# Shaping a minibinder for a Bacteroides acetyltransferase domain protein

The target is the maltose/galactoside acetyltransferase domain-containing protein from Bacteroides.

Target sequence: MNIFGTYAYAYFKYLLLKDMDVLISFFRKKGICIGENCFIYSAICTPEPYLIIIKNNVTISVGVQLITHDNSVCKVLPNRTDAFGRIVIGNNSFIGAGSIILPGVTIGDNCIVAAGSIVTKSLGNNVVIGGNPAKIISTIDEYKDKISDKSFNVNGMTFVQKRNHILSSLDKLIQK

Starting binder sequence: SSDEDELEEKVEKAFMVYVDVVAELQGVDDPTPDLVEKFDFDSPEGKEALAAAIAELKRLLAQ

The predicted pose of the binder on its target:
């Protein structure tokens, strides 16, 4: 691999072109299985890219780690180096910033993984999960009901337009 | 074409600004591709180095 085959170079080109397909093509060339209409804002780096399956319409936020091996087994088993596991991220799912997904985890379809989660076990479809270890917080339907009056469409807005639009609707801001 | 080759050369040259920052931070003269690949791209230093590379490309394109 030369310098221009690195993630850093791919990301440099992504910033220039503002085209997610640059990064998606780089990840596919590394051997990661990635469906259509995905947005991947994390540097996915693994010696086992063939163990990662990302289905369609998946968004992976910044700072996410997809971990496909566990070398700690060599501390307890002679003549073993690693355990390995596939990671599957189902259709229409969102992985929140800074999350860590462990080997062998399947995240189902229509799931939201909250920011900063450590996902240690596979989970089904249509759930919001979070925490360390991640647990089910709600169903997607419950989340939809909670958030429907607290959301915006800012697509196509300039910085100033977006600022003014948001600030004119303070009652729609999320409160914790 | 020669125009496409010239552009690619400028893009690669500008990216070498990032590589030089990585080399400096790691205390090496010539970083290998493996070292560049393992460097924490998402770090503040990595992001700043990529911003410097973009600035260099803008300078080269203005010539």
């Amino acid at each position: 691999m030369n310098i221009f085959g690195t993630y850093a170079y791919a990301y440099f080109k992504y910033l220039l072109l503002k085209d997610m397909d640059v990064l998606i093509s780089f990840f596919r060339k590394k051997g990661i299985c990635i469906g259509e209409n995905c947005f991947i804002y994390s540097a996915i780096c693994t010696p086992e890219p063939y163990l990662i399956i990302i289905k369609n319409n998946v968004t992976i936020s910044v700072g996410v780690q997809l971990i496909t091996h566990d070398n700690s087994v060599c501390k307890v088993l002679p003549n073993r180096t690693d355990a390995f596991g596939r990671i599957v991220i189902g259709n229409n799912s969102f992985i929140g910033a800074g999350s860590i997904i462990l080997p062998g985890v399947t995240i189902g379809d229509n799931c939201i993984v909250a920011a900063g989660s450590i996902v240690t076990k596979s989970l089904g479809n249509n759930v919001v999960i979070g925490g360390n270890p991640a647990k089910i917080i709600s169903t997607i339907d419950e989340y939809k009901d909670k958030i429907s009056d607290k959301s915006f469409n800012v697509n196509g807005m300039t910085f100033v337009q977006k600022r003014n639009h948001i600030l004119s609707s303070l009652d729609k801001l999320i409160q914790k | 074409s020669s125009d496409e080759d010239e552009l690619e050369e400028k893009v690669e040259k500008a990216f070498m600004v990032y590589v030089d920052v990585v080399a400096e931070l790691q205390g090496v003269d010539d970083p290998t591709p493996d070292l560049v690949e393992k460097f924490d791209f998402d770090s503040p230093e990595g992001k700043e180095a990529l911003a410097a590379a973009i600035a260099e490309l803008k300078r080269l394109l203005a010539q």

Every structure and binding outcome described here comes from computation rather than laboratory measurement.

## The glutamates of helices 1 and 2, and the aromatic center

Is there reason to worry that the binder changes p.Glu12Asn and p.Glu37Asp might wreck binding?

No, predicted binding stays about the same. In helix 1, Asn12 keeps the glutamate's contact with target Phe4 and adds a hydrogen bond to target Tyr9. In helix 2, the shorter Asp37 still touches target Thr6 and hydrogen-bonds to the backbone of target Tyr7. The starting design remains the current lead.

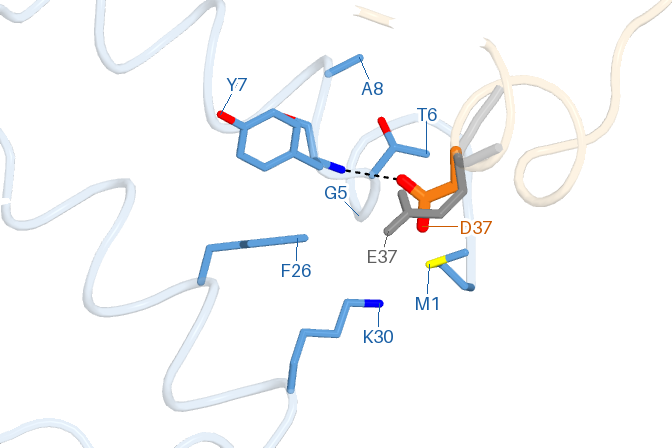
The p.Glu37Asp change near target Thr6, Tyr7 and Ala8, with the old side chain gray, the new one orange and target residues blue. The close-ups each come from a single predicted structure, whose polar contacts are dashed; the text goes by what most predictions agree on, which may be fewer bonds.

True or false: does the p.Glu12Ile design bind less tightly than the current lead?

True, it is predicted to bind less tightly. Both side chains rest against target Phe4, so the contacts do not explain the loss. Since asparagine is tolerated, the position may prefer a polar group. The change is dropped.

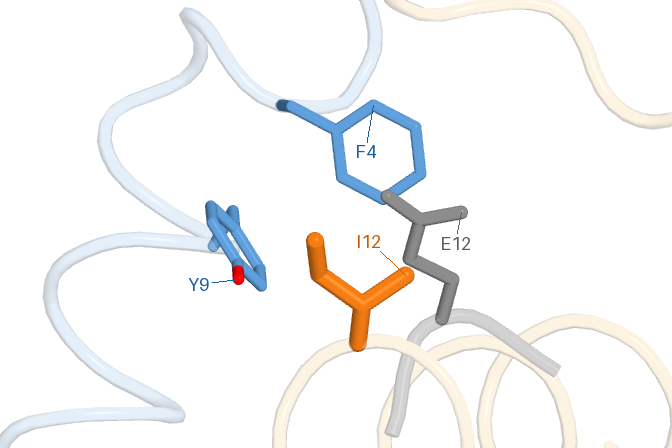
The p.Glu12Ile change beside target Phe4 and Tyr9.

Should the pairing of p.Phe15Tyr and p.Ile54Thr be avoided?

No, it boosts predicted binding, and this design becomes the current lead. Binder Tyr15 still lies against target Ile3, Phe4, Tyr9 and Phe12, though no longer Ala8. In helix 3, Thr54 gives up isoleucine's contacts with target Phe12 and Leu15 and only grazes Leu16. Elsewhere, binder Glu8 gains a salt bridge to target Lys13, and binder Tyr18 moves from target Ala8 to Phe12. The binder may be settling into a better fit, but neither change can be credited alone.

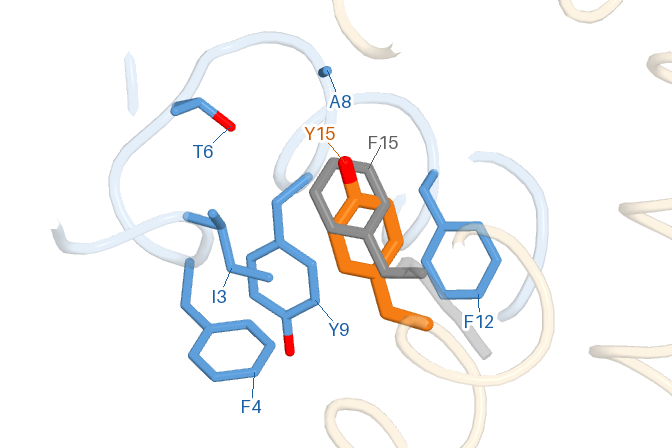
The p.Phe15Tyr change among target Ile3, Phe4, Ala8, Tyr9 and Phe12.

What do p.Glu12Trp and p.Glu37Ile together do to binding?

They severely impair predicted binding and are discarded. Binder Trp12 reaches beyond target Phe4 to Ile3 and Tyr9, but binder Tyr15 and Met16 both lose Phe4, suggesting that the large ring displaces its neighbors. Binder Glu37 touches target Ala8 in the current lead, whereas Ile37 finds no lasting partner.

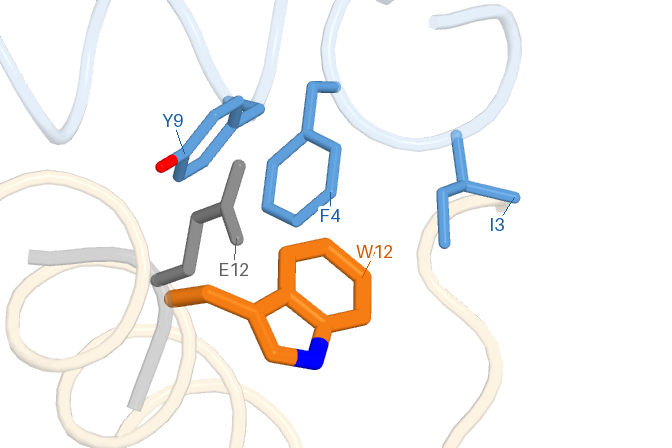
The p.Glu12Trp change beside target Ile3, Phe4 and Tyr9.

## The loop, helix 3 and the polar edge of helix 1

Should I worry about combining p.Phe41Tyr with p.Leu50Lys?

Yes, binding is predicted to worsen. Phe41, in a binder loop, nestles against target Ala8, Tyr11, Phe12 and Leu15. Tyrosine there hydrogen-bonds to the Ala8 backbone and keeps Tyr11, but loses the others. Binder Lys50 also abandons leucine's contacts with target Phe12 and Leu15. Polar groups probably suit this greasy patch poorly, and neither change is kept.

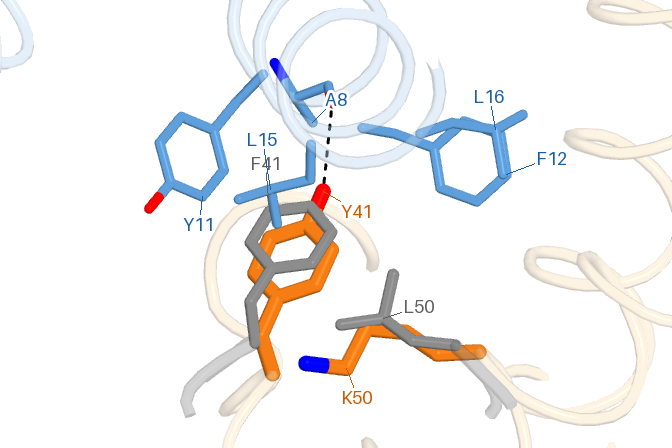
The p.Phe41Tyr and p.Leu50Lys changes near target Ala8, Tyr11, Phe12 and Leu15.

Is it true that a design with p.Phe41Lys and p.Leu50Ala binds less tightly than the current lead?

It is, according to the prediction. Binder Lys41 retains only target Tyr11, and the small Ala50 no longer reaches target Phe12 or Leu15. Binder Tyr18 loses Phe12 as well. Reduced hydrophobic coverage is the likely cost, and the current lead stands.

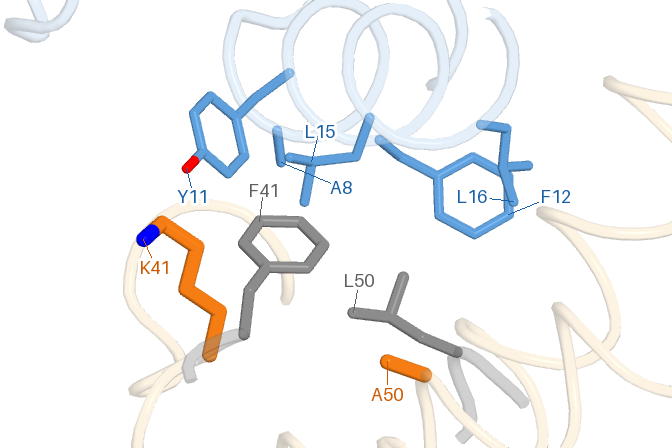
The p.Phe41Lys and p.Leu50Ala changes near target Tyr11, Phe12 and Leu15.

Is p.Glu8Trp with p.Glu12Leu a combination to avoid?

Yes, predicted binding drops sharply, and the pair is rejected. In the current lead, binder Glu8 hydrogen-bonds to target Tyr9 and pairs with the charge of target Lys13, while binder Glu12 touches target Phe4. The new design cannot be placed reliably on the target, so its contacts are unknown. Tryptophan cannot form that salt bridge, and leucine may share isoleucine's drawback at position 12.

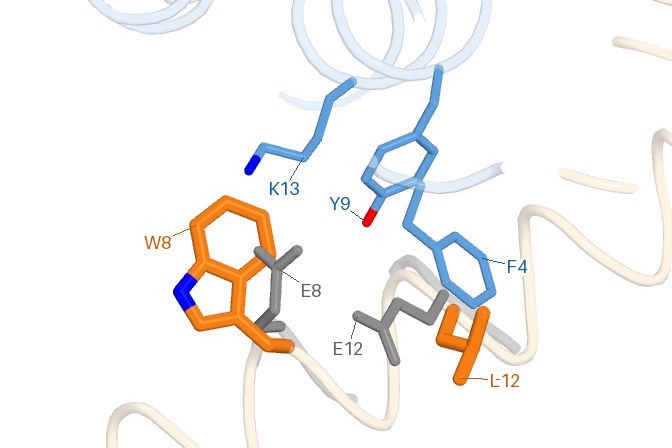
The p.Glu8Trp and p.Glu12Leu changes, laid onto the earlier design's pose, near target Phe4, Tyr9 and Lys13.

How do p.Phe41Trp and p.Leu50Ile affect binding?

They greatly weaken it in the model and are not carried forward. Binder Trp41 keeps target Ala8, Tyr11 and Phe12 but loses Leu15. Binder Ile50 loses target Phe12 and just brushes Leu15. Both replacements are hydrophobic, so shape seems to matter too, although these modest contact losses do not fully explain so large a drop.

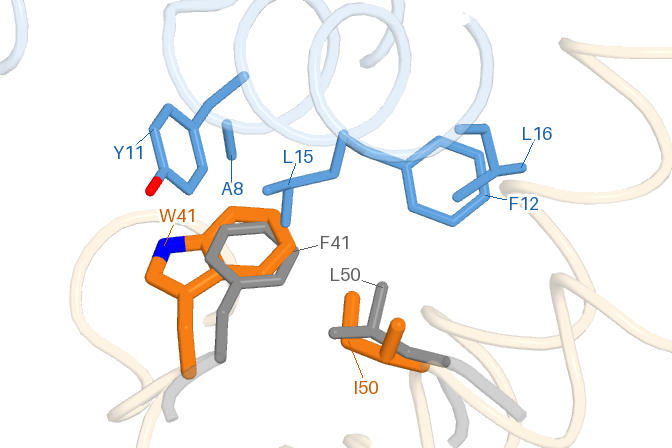
The p.Phe41Trp and p.Leu50Ile changes beside target Ala8, Tyr11, Phe12 and Leu15.

## The middle of helix 1

Is there a risk that p.Val11Ile and p.Tyr15Phe spoil binding?

Apparently not, as computed binding is roughly unchanged. Binder Ile11 keeps valine's contacts with target Tyr9 and Phe12 but loses Lys13, while binder Phe15 regains target Ala8. Helix 2 picks up contacts around target Ile3, but binder Tyr18 and Phe41 lose target Phe12. These shifts may cancel out, and the current lead is retained.

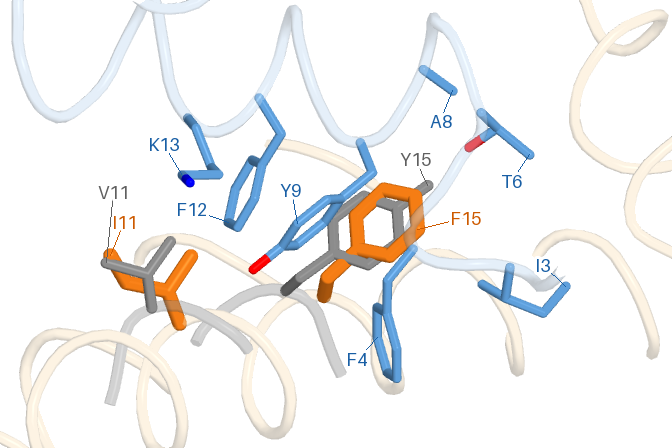
The p.Val11Ile and p.Tyr15Phe changes near target Phe4, Ala8, Tyr9, Phe12 and Lys13.

True or false: do p.Val11Trp and p.Ala14Leu loosen binding relative to the current lead?

True, predicted binding is far weaker, and both are dropped. Binder Val11 fits against target Tyr9, Phe12 and Lys13, with binder Ala14 also against Phe12. With both enlarged, no dependable bound arrangement emerges. A plausible reading is that helix 1 lies too close to the target to accommodate so much bulk.

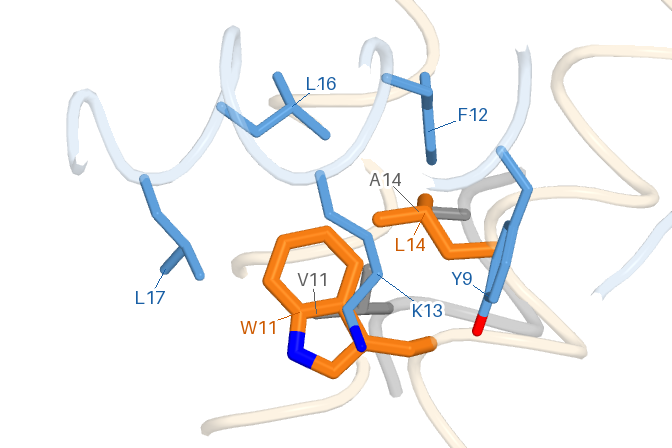
The p.Val11Trp and p.Ala14Leu changes near target Tyr9, Phe12, Lys13 and Leu16.

Should a designer steer clear of p.Glu8Val combined with p.Tyr15Ile?

Yes, binding is expected to fall steeply, so the current lead stays. Valine removes the charged partner of target Lys13, and isoleucine removes the ring that spans target Ile3, Phe4, Tyr9 and Phe12. Either loss could matter, and the modelled complex is too uncertain to show new contacts.

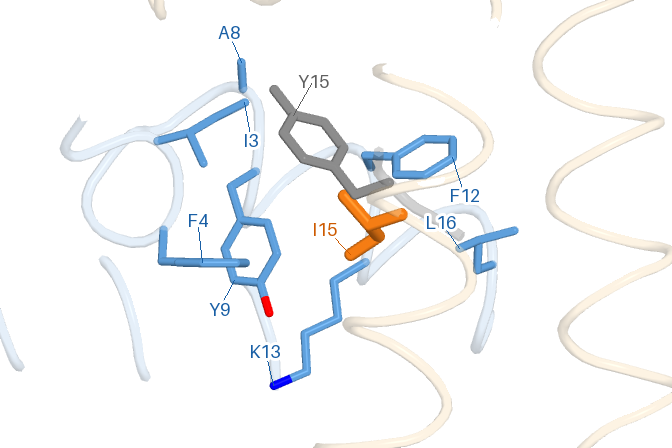
The p.Tyr15Ile change among target Ile3, Phe4, Tyr9 and Phe12.

What happens to binding with p.Tyr15Val and p.Leu50Tyr?

It is predicted to suffer badly, and the design is set aside. Again there is no trustworthy placement. Binder Val15 is probably too small to cover the surface from target Ile3 to Phe12, while Tyr50 may fit poorly where leucine meets target Phe12 and Leu15.

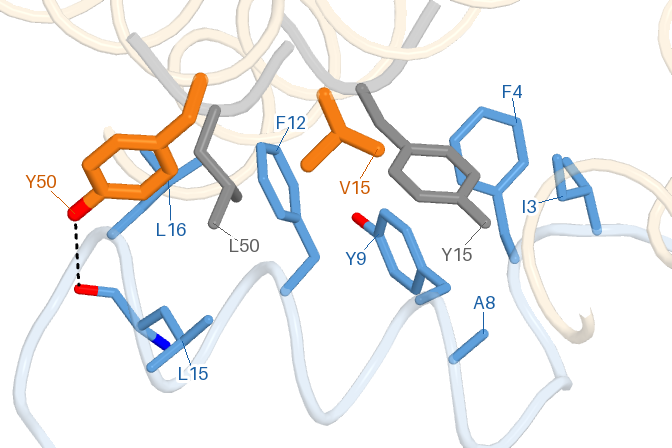
The p.Tyr15Val and p.Leu50Tyr changes near target Phe4, Tyr9, Phe12 and Leu15.

Should I be concerned about p.Tyr15Ile together with p.Phe41Lys?

Yes, predicted binding is much worse, and neither is kept. Both original binder rings touch target Phe12, and without them the model settles on no convincing complex. Every design lacking a ring at position 15 fares very poorly, which suggests that the ring matters, though each also carries another change.

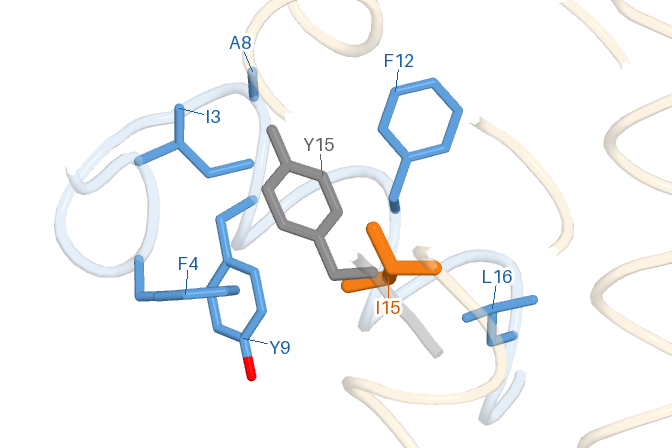
The p.Tyr15Ile change beside target Phe4, Ala8, Tyr9 and Phe12.

Is it true or false that p.Tyr15Phe with p.Tyr18Phe gives weaker binding than the current lead?

False, this design is predicted to bind more tightly and becomes the current lead. Each change removes a hydroxyl but preserves the ring. Binder Phe15 trades target Ile3 for Ala8 while keeping Phe4, Tyr9 and Phe12. Binder Phe18 stays on target Phe12, and binder Pro33 gains target Ile3. Less polar rings may suit this hydrophobic surface. The earlier neutral design containing p.Tyr15Phe hints that position 18 contributes, but no design isolates it.

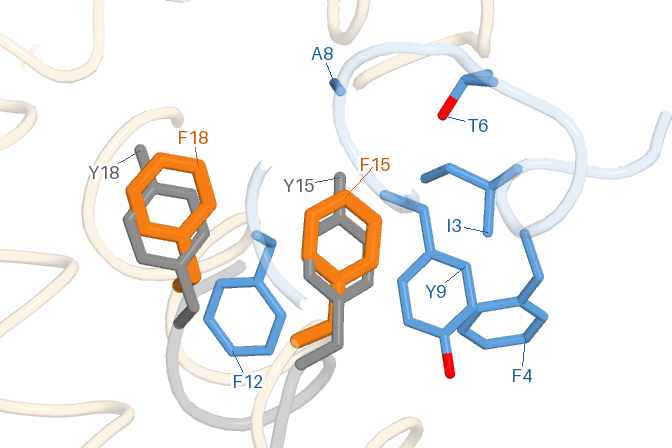
The p.Tyr15Phe and p.Tyr18Phe changes near target Ile3, Phe4, Ala8, Tyr9 and Phe12.

## The flanks on helices 3 and 2

Should p.Leu57Phe be avoided?

No, it improves predicted binding and is carried into the current lead. Near the end of helix 3, binder Leu57 touches only target Leu16, whereas Phe57 reaches Leu17 as well. Binder Thr54 also settles against target Leu16. This change earns the credit on its own, probably because the broader ring covers more of the target's neighboring leucines.

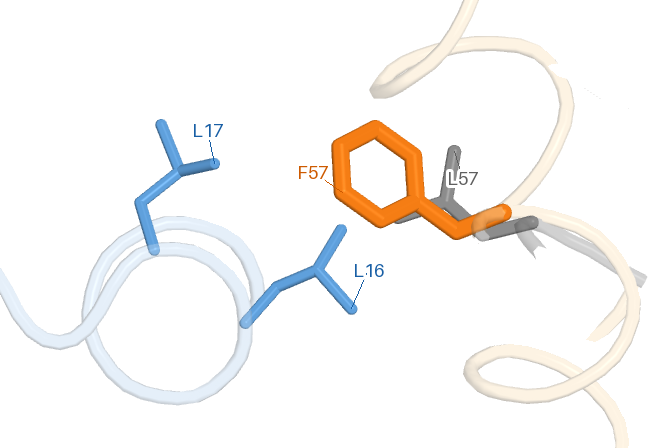
The p.Leu57Phe change beside target Leu16 and Leu17.

What does p.Val36Ile do to binding?

It leaves predicted binding essentially unchanged. In helix 2, binder Val36 only skims target Ile3, Thr6 and Ala8, while the longer Ile36 makes firmer contact with Ile3. That closer fit brings no evident benefit, so valine stays.

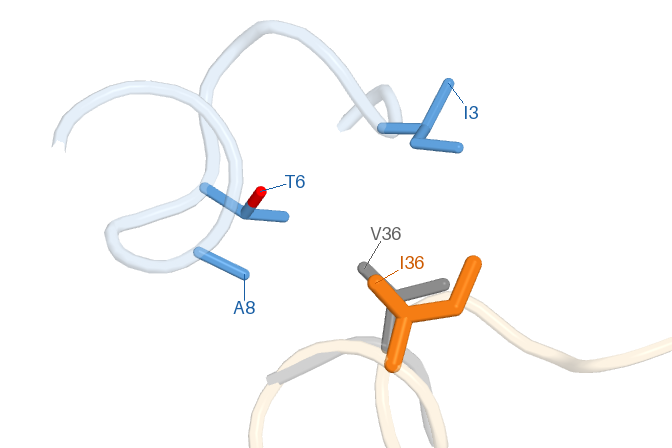
The p.Val36Ile change near target Ile3, Thr6 and Ala8.

## The whole interface

The best design overall carries p.Tyr18Phe, p.Ile54Thr and p.Leu57Phe, with position 15 back at its starting phenylalanine. It is predicted to bind far better than the start, and its interface is modelled with confidence.

Final binder sequence: SSDEDELEEKVEKAFMVFVDVVAELQGVDDPTPDLVEKFDFDSPEGKEALAAATAEFKRLLAQ

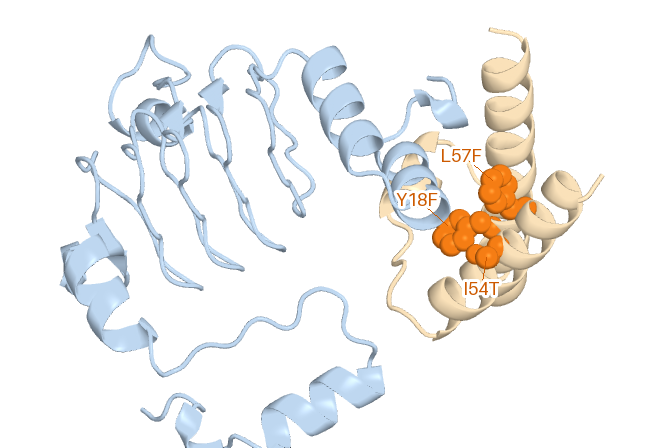
The final complex, with the target pale blue, the binder pale orange and side chains that differ from the start as orange spheres.

The predictions favor a closely fitted hydrophobic face around target Phe12. On the binder, that means an aromatic ring at position 15, phenylalanines at 18 and 41, leucine at 50, and compact side chains at 11 and 14. Phenylalanine at 57 extends this face over target Leu16 and Leu17.

At the edges, they favor polar binder residues: glutamate at 8 for target Tyr9 and Lys13, glutamate or asparagine at 12, and an acidic side chain at 37 for the backbone around target Tyr7.

They argue against a hydrophobic residue at binder position 12. On the evidence of paired changes only, they also disfavor hydrophobic replacements at 8 and 37, heavy bulk at 11 and 14, loss of the ring at 15, and replacement of Phe41 and Leu50, even by other hydrophobic residues.